The binder, a nanobody, covers a patch of β-strands on an endonuclease from Bacteroidota, along with the edge of a helix and part of the C-terminal loop. Every structure and binding effect here is computed, and none has been measured.

Target sequence: MSEQQPYTVYALESESSGMLYIGFTEDVTRRLREHNAGKSKFTKGYRPWKLVYTEVVFGRKEARNREKFLKTSSGKKWLKEILKDGPIVQGIPASSADRE

Starting binder: QVQLVESGGGLVQAGGSLRLACIASGRTSILGTMAWFRQAPGKEREFVAAISREGNSAYYGESVKGRFTISRDNAKNTVYLQMNRLKPEDTAVYFCAALRPYETNVTDPSSYAFWGQGTQVTVSS

Backbone model:
Amino acid sequence: MSEQQPYTVYALESESSGMLYIGFTEDVTRRLREHNAGKSKFTKGYRPWKLVYTEVVFGRKEARNREKFLKTSSGKKWLKEILKDGPIVQGIPASSADRE
Amino acid sequence: QVQLVESGGGLVQAGGSLRLACIASGRTSILGTMAWFRQAPGKEREFVAAISREGNSAYYGESVKGRFTISRDNAKNTVYLQMNRLKPEDTAVYFCAALRPYETNVTDPSSYAFWGQGTQVTVSS
Repeated sequence: MSEQQPYTVYALESESSGMLYIGFTEDVTRRLREHNAGKSKFTKGYRPWKLVYTEVVFGRKEARNREKFLKTSSGKKWLKEILKDGPIVQGIPASSADRE
Repeated sequence: QVQLVESGGGLVQAGGSLRLACIASGRTSILGTMAWFRQAPGKEREFVAAISREGNSAYYGESVKGRFTISRDNAKNTVYLQMNRLKPEDTAVYFCAALRPYETNVTDPSSYAFWGQGTQVTVSS
């Protein structure tokens, strides 16, 4: 498989509705700011958004394919399941994620 | 809790090959992007390779591109590093690591939360 530029496949959760939005980008910090500034018609009505999931994928085609899966009902079910328990950080108790 | 354990290191002559394995145990469902780093004596940890959660895309450090192949078998909770055409400058302790939630800079060691204890690879002339 060819080596490709990193992309972030991400999920946002609406603080107002609990709705999930899935996307991919080269710069998730900028993209989150854009969504919360109302620059996307699909997300402006559910602001503010918080970032709840990221995954780094290498190559645009691979990132798009992963985004498509996460947008399906099966992908969203999978995502909600893994978010229930939160991350575990080596050498730190499970409830204390290191990026607080 | 997640634990990562590396294996497969050893002494090999230049031009030889080794295959490292990193076995994850515990709550492995939370593991996403995984990487190998290495650290030679007196040097900082150096990025070697990273692989996506699904195992279908990878990214390599410039010094190993074309010689090393990272792969993963999620059914076995194992990440592999196939190292071919080894050189004395590949001598290092090799570490397996898991990317922190919400981190995106895969080449920075500070972006990684879970680390193995490392396995020594020594390449002789």

Numbering runs sequentially along each chain, without an antibody scheme. Mutations are always in the binder, and target residues are marked as such.

## Candidate 1

We begin with serine in place of Arg27, leucine in place of Arg53 and tyrosine in place of Phe114. Arg27 touches target Asp85 and Ile88, Arg53 target Glu55 and Trp78, and Phe114 target Ile88 and Gln90. When you put these in, predicted affinity rises, making this the current lead. The binder shifts: Ser27 sits free, Leu53 meets target Glu55, and Tyr114 reaches target Ile92 and Ser96. Removing Arg53's positive charge from beside target Arg66 may help.

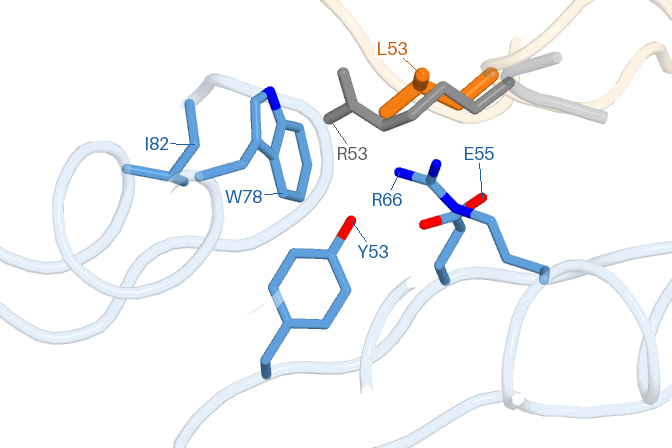
Leucine in place of Arg53 near target Glu55 and Arg66, with the old side chain gray, the new orange and target residues blue. Throughout, dashed lines are the polar contacts of just the one model drawn; only those that persist from model to model count as bonds in the text.

## Candidate 2

Next come glycine in place of Ser29, glutamate in place of Pro101 and serine in place of Tyr114, which respectively graze target Ile88, touch Val89, and meet Ile92 and Ser96. The predicted change is neutral, so the current lead stays. Gly29 makes a backbone hydrogen bond with target Gln90, perhaps offsetting the contacts that fade at the other two positions.

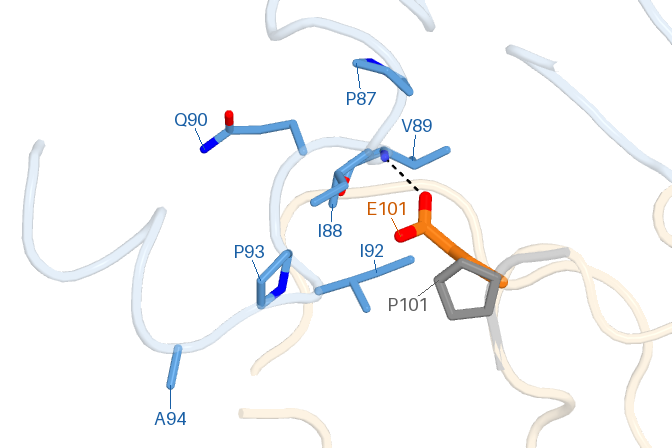
Glutamate in place of Pro101 near target Pro87 and Val89.

## Candidate 3

This has tyrosine in place of Ser29, asparagine in place of Gly32 and phenylalanine in place of Tyr114. Ser29 and Gly32 only brush the target's loop, while Tyr114 holds target Ile92 and Ser96. Per the model, recognition probably improves, and this becomes the current lead. Tyr29 lies against target Ile92 and Pro93, a nonpolar surface suited to a ring. Asn32 touches target Glu55 and hydrogen-bonds to the backbones of target Thr54 and Gln90, plausibly tying strand and loop together. Phe114 makes no lasting contact.

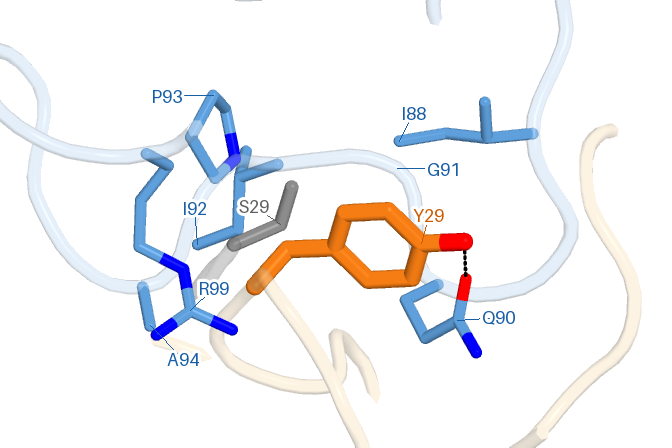
Tyrosine in place of Ser29 beside target Ile92 and Pro93.

## Candidate 4

Here we have serine in place of Leu31, valine in place of Ala50 and tryptophan in place of Pro101, residues that respectively skim target Gln90 and touch Phe58 and Ile88. The variant loses much of its predicted affinity. Trp101 spreads from target Val52 to Ala94, but the binder moves and Tyr29 leaves target Ile92 and Pro93. The large ring may be displacing the loop contacts.

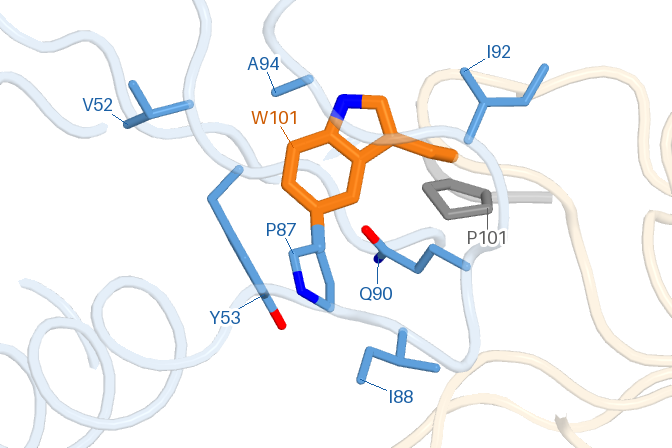
Tryptophan in place of Pro101 among target Val52, Tyr53 and Pro87.

## Candidate 5

Now take tryptophan in place of Thr33, isoleucine in place of Gly55 and tryptophan in place of Tyr59. Thr33 grazes target Val56, Gly55 has no stable partner, and Tyr59 rests on target Phe58. Under these mutations, predicted affinity drops steeply. No reliable pose emerges, so crowding by the larger side chains is only a guess.

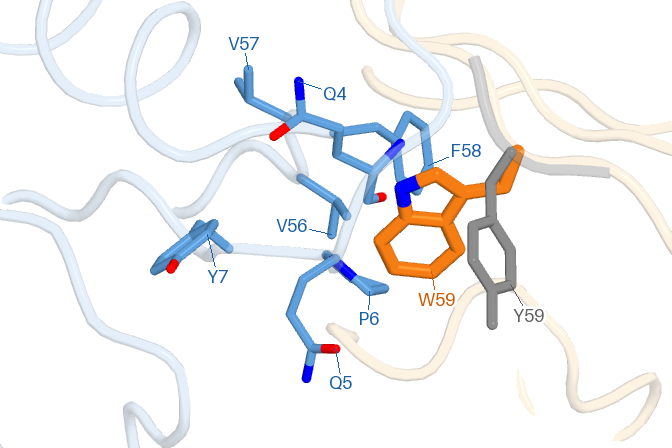
Tryptophan in place of Tyr59, overlaid on the current lead's pose near target Phe58.

## Candidate 6

This one carries glutamate in place of Tyr29, tryptophan in place of Ile30 and valine in place of Thr33. Tyr29 and Ile30 both grip target Ile92, Ile30 also through a backbone hydrogen bond; Thr33 skims target Val56. With these in, predicted affinity falls. Val33 meets target Val56 and Trp30 settles around target Ile82 and Leu83, but neither Trp30 nor Glu29 holds target Ile92, apparently a poor exchange.

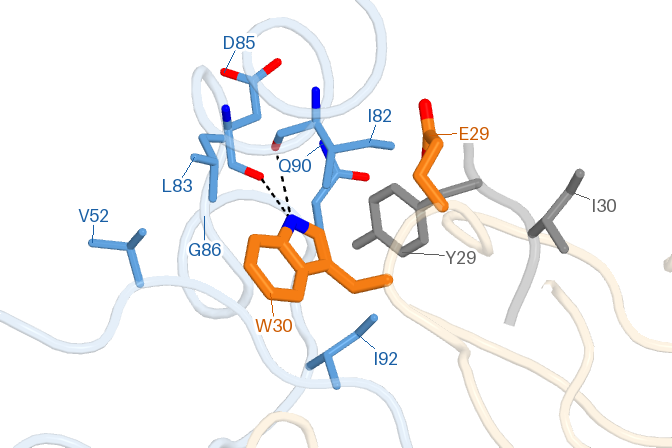
Tryptophan in place of Ile30 and glutamate in place of Tyr29 near target Ile82 and Ile92, with the old binder overlaid on the new pose.

## Candidate 7

The mutations are arginine in place of Tyr29, methionine in place of Leu53 and serine in place of the noncontacting Gly55. Tyr29 covers target Ile92 and Pro93, and Leu53 target Glu55 and Ile92. In sum, the prediction is a major setback. Arg29 moves to target Ile82 and Asp85, Met53 disengages, and Ser55 meets target Val57 and Arg66. Losing nonpolar cover on target Ile92 probably contributes.

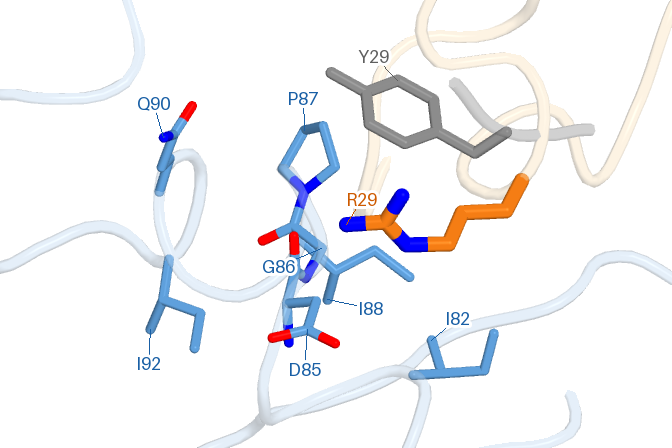
Arginine in place of Tyr29 near target Ile82 and Asp85.

## Candidate 8

Consider valine in place of Asn32, threonine in place of Tyr102 and proline in place of the noncontacting Phe114. Asn32 links target Thr54 and Gln90, while Tyr102 lies along target Leu51 to Tyr53 and Pro87. Per the model, recognition probably suffers. Val32 loses both hydrogen bonds, and Thr102 keeps only target Leu51 and a backbone bond to target Thr54. Either loss could account for the decline.

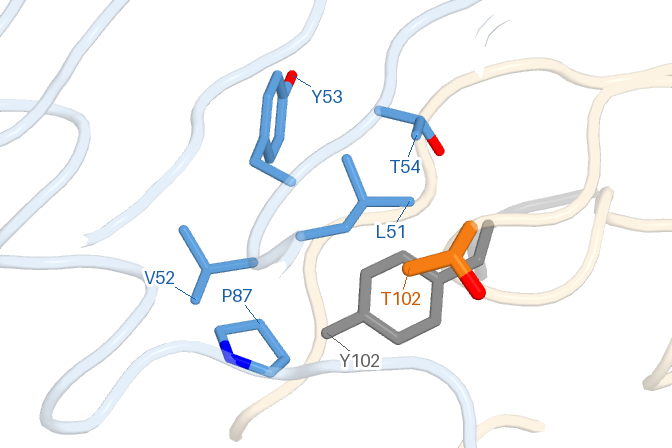
Threonine in place of Tyr102 beside target Leu51 to Thr54.

## Candidate 9

Here it is alanine in place of Ile30, aspartate in place of Asn32 and leucine in place of the noncontacting Gly55. Ile30 holds target Ile92, and Asn32 sits against target Glu55. This variant loses affinity heavily in the prediction and has no dependable pose. Aspartate could be repelled by target Glu55, and it lacks asparagine's side-chain hydrogen-bond donor.

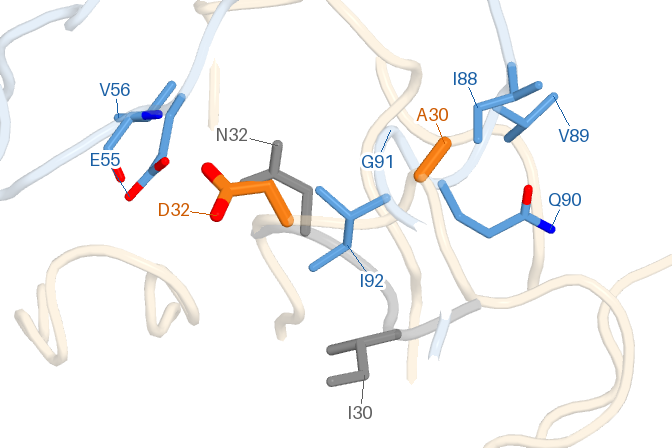
Aspartate in place of Asn32 and alanine in place of Ile30, overlaid on the current lead's pose near target Glu55 and Ile92.

## Candidate 10

Next are tyrosine in place of Ile30, glutamine in place of Leu53 and leucine in place of Gly55. The first two old residues share target Ile92; the glycine has no partner. Under these mutations, computed affinity goes far down. Gln53 keeps target Glu55, but Tyr30, Gln53 and Tyr29 all lack contact with target Ile92, suggesting that this nonpolar cluster has come apart.

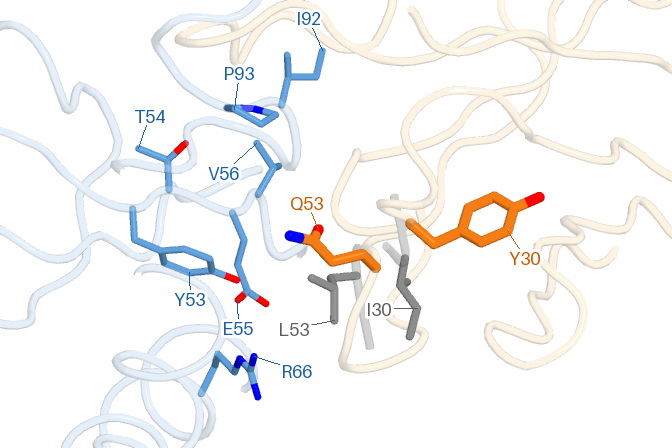
Glutamine in place of Leu53 and tyrosine in place of Ile30 near target Glu55 and Ile92.

## Candidate 11

This has arginine in place of the noncontacting Ser27, serine in place of Tyr29, which covers target Ile92 and Pro93, and isoleucine in place of Thr104, which touches target Thr8. When you introduce them, predicted affinity falls. Arg27 regains target Asp85 and Ile88, and Ile104 adds target Val56, but Ser29 is left without a partner. The gains seem not to repay the missing ring.

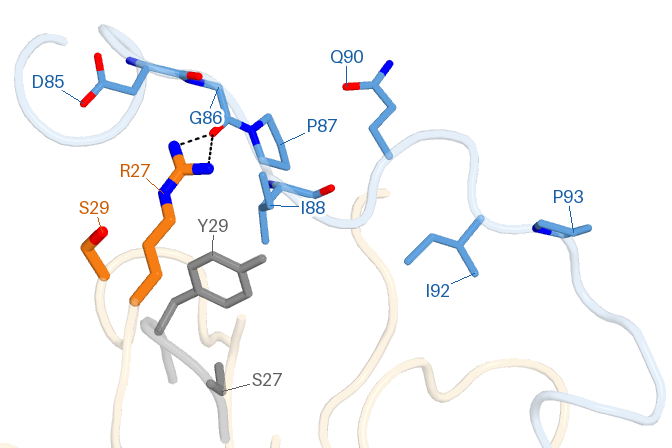
Serine in place of Tyr29 and arginine in place of Ser27 along target Asp85 to Pro93.

## Candidate 12

Now come serine in place of Leu53, threonine in place of Asn56 and isoleucine in place of Val106. Leu53 meets target Glu55 and Ile92, Asn56 brushes target Glu62, and Val106 touches target Val56 and Phe58. The predicted result is a large setback. Ile106 keeps those contacts, and Ser53 and Thr56 hydrogen-bond to target Glu55 and Glu62 respectively. Those bonds probably cannot replace leucine's contact with target Ile92, or Asn32's lost bond to target Thr54.

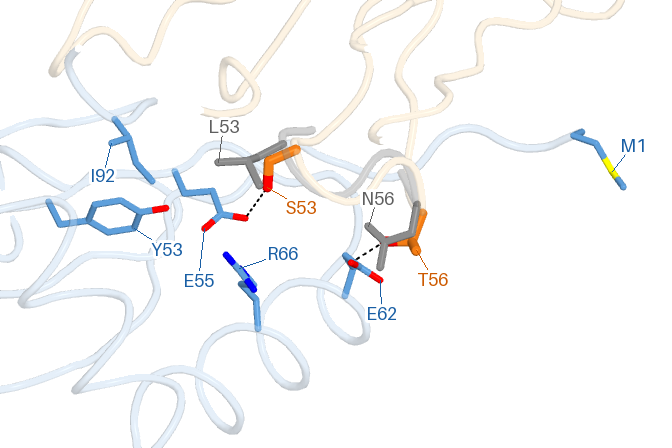
Serine in place of Leu53 and threonine in place of Asn56 near target Glu55 and Glu62.

## Candidate 13

Take valine in place of Ile30, aspartate in place of Asn32 and methionine in place of Ser57. The old residues hydrogen-bond to the target backbone at Ile92, at Thr54 and Gln90, and at Phe58, respectively. Per the model, recognition is probably badly impaired, and no trustworthy pose results. Aspartate near target Glu55 is again a suspect, though never tested alone.

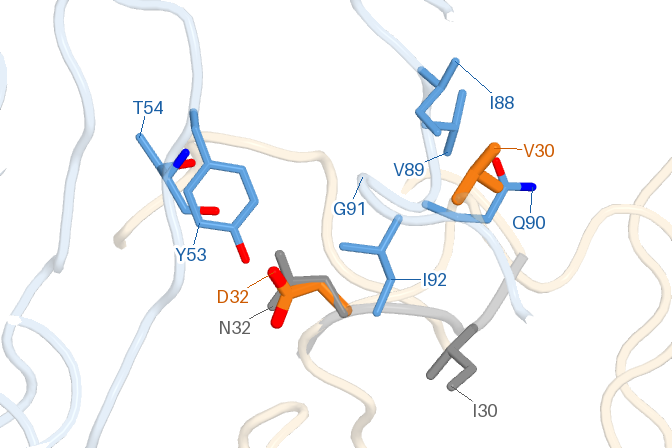
Aspartate in place of Asn32 and valine in place of Ile30, overlaid on the current lead's pose near target Thr54 and Ile92.

## Candidate 14

This combines glycine in place of the noncontacting Ser27, phenylalanine in place of Tyr29 and arginine in place of Ser57. Tyr29 covers target Ile92 and Pro93; Ser57 nestles against target Phe58 and Glu62. The variant suffers a large predicted loss of affinity, with no credible pose. Phenylalanine keeps the ring, so arginine's bulk seems the likelier cause.

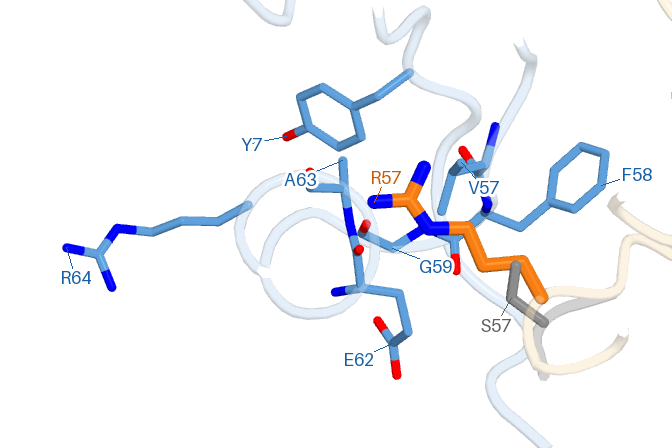
Arginine in place of Ser57, overlaid on the current lead's pose near target Phe58 and Glu62.

## Candidate 15

Here we have phenylalanine in place of Ser27, isoleucine in place of Leu53 and isoleucine in place of Phe114. Only Leu53 has steady partners, target Glu55 and Ile92. Under these mutations, predicted affinity goes down. Phe27 stays free and Ile114 merely grazes target Ile92. Ile53 keeps target Glu55 but misses Ile92, so side-chain shape may matter as well as hydrophobicity.

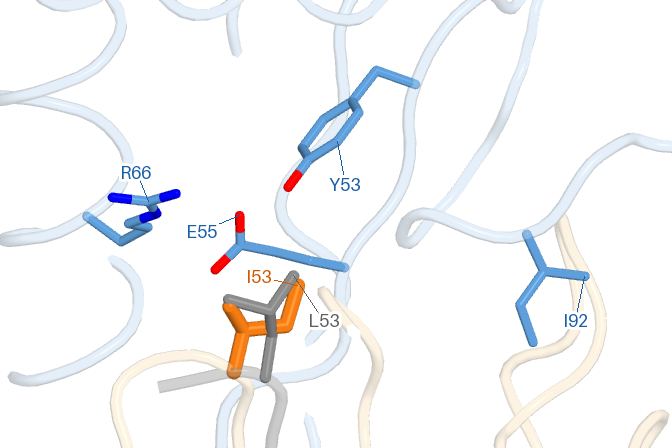
Isoleucine in place of Leu53 near target Glu55 and Ile92.

## Candidate 16

The mutations are isoleucine in place of Leu31, isoleucine in place of Glu54 and tyrosine in place of Pro101. Leu31 skims target Gln90, Glu54 forms a salt bridge with target Arg66, and Pro101 touches target Ile88. When you put these in, predicted affinity falls sharply. Tyr101 engages target Tyr53, Thr54 and Ile88, but the salt bridge disappears and Tyr29 leaves target Ile92 and Pro93. Both losses plausibly contribute.

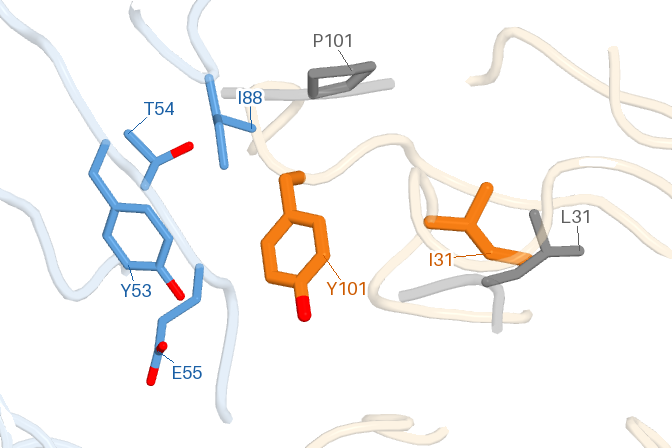
Tyrosine in place of Pro101 and isoleucine in place of Leu31 near target Tyr53 and Ile88, with the old binder overlaid on the new pose.

## The resulting design

Candidate 3 is the best overall, with a confidently modelled interface and predicted binding far better than at the start. It carries forward Ser27, Tyr29, Asn32 and Leu53, with position 114 back to phenylalanine.

Final binder: QVQLVESGGGLVQAGGSLRLACIASGSTYILNTMAWFRQAPGKEREFVAAISLEGNSAYYGESVKGRFTISRDNAKNTVYLQMNRLKPEDTAVYFCAALRPYETNVTDPSSYAFWGQGTQVTVSS

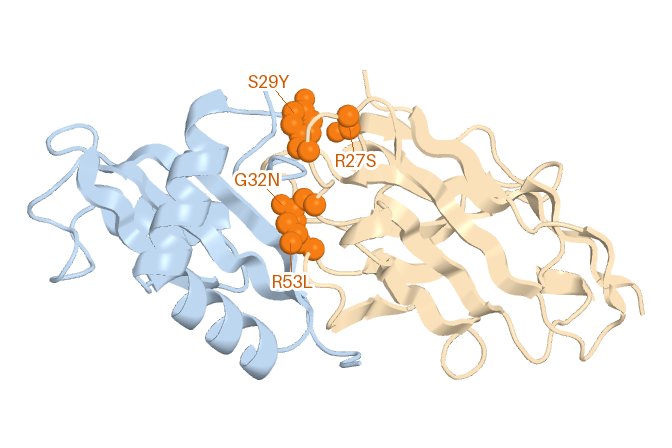
The final complex, with the target pale blue, the binder pale orange and side chains that differ from the start as orange spheres.

## What the target wants

The predictions favor a nonpolar cluster around target Ile92, made by binder Tyr29, Ile30 and Leu53, with neutral Asn32 hydrogen-bonding to both strand and loop. They also favor keeping the binder's aromatic Tyr102 along target Leu51 to Tyr53, acidic Glu54 opposite target Arg66, and small Ser57 beside target Phe58, which binder Ala50, Tyr59 and Val106 also cover.

In the binder, they argue against charge at 29, aspartate at 32, large aromatics at 30 or 101, long side chains at 57, and replacing Gly55, although its contacts do not explain why. Because mutations always came in groups, each of these preferences is an inference.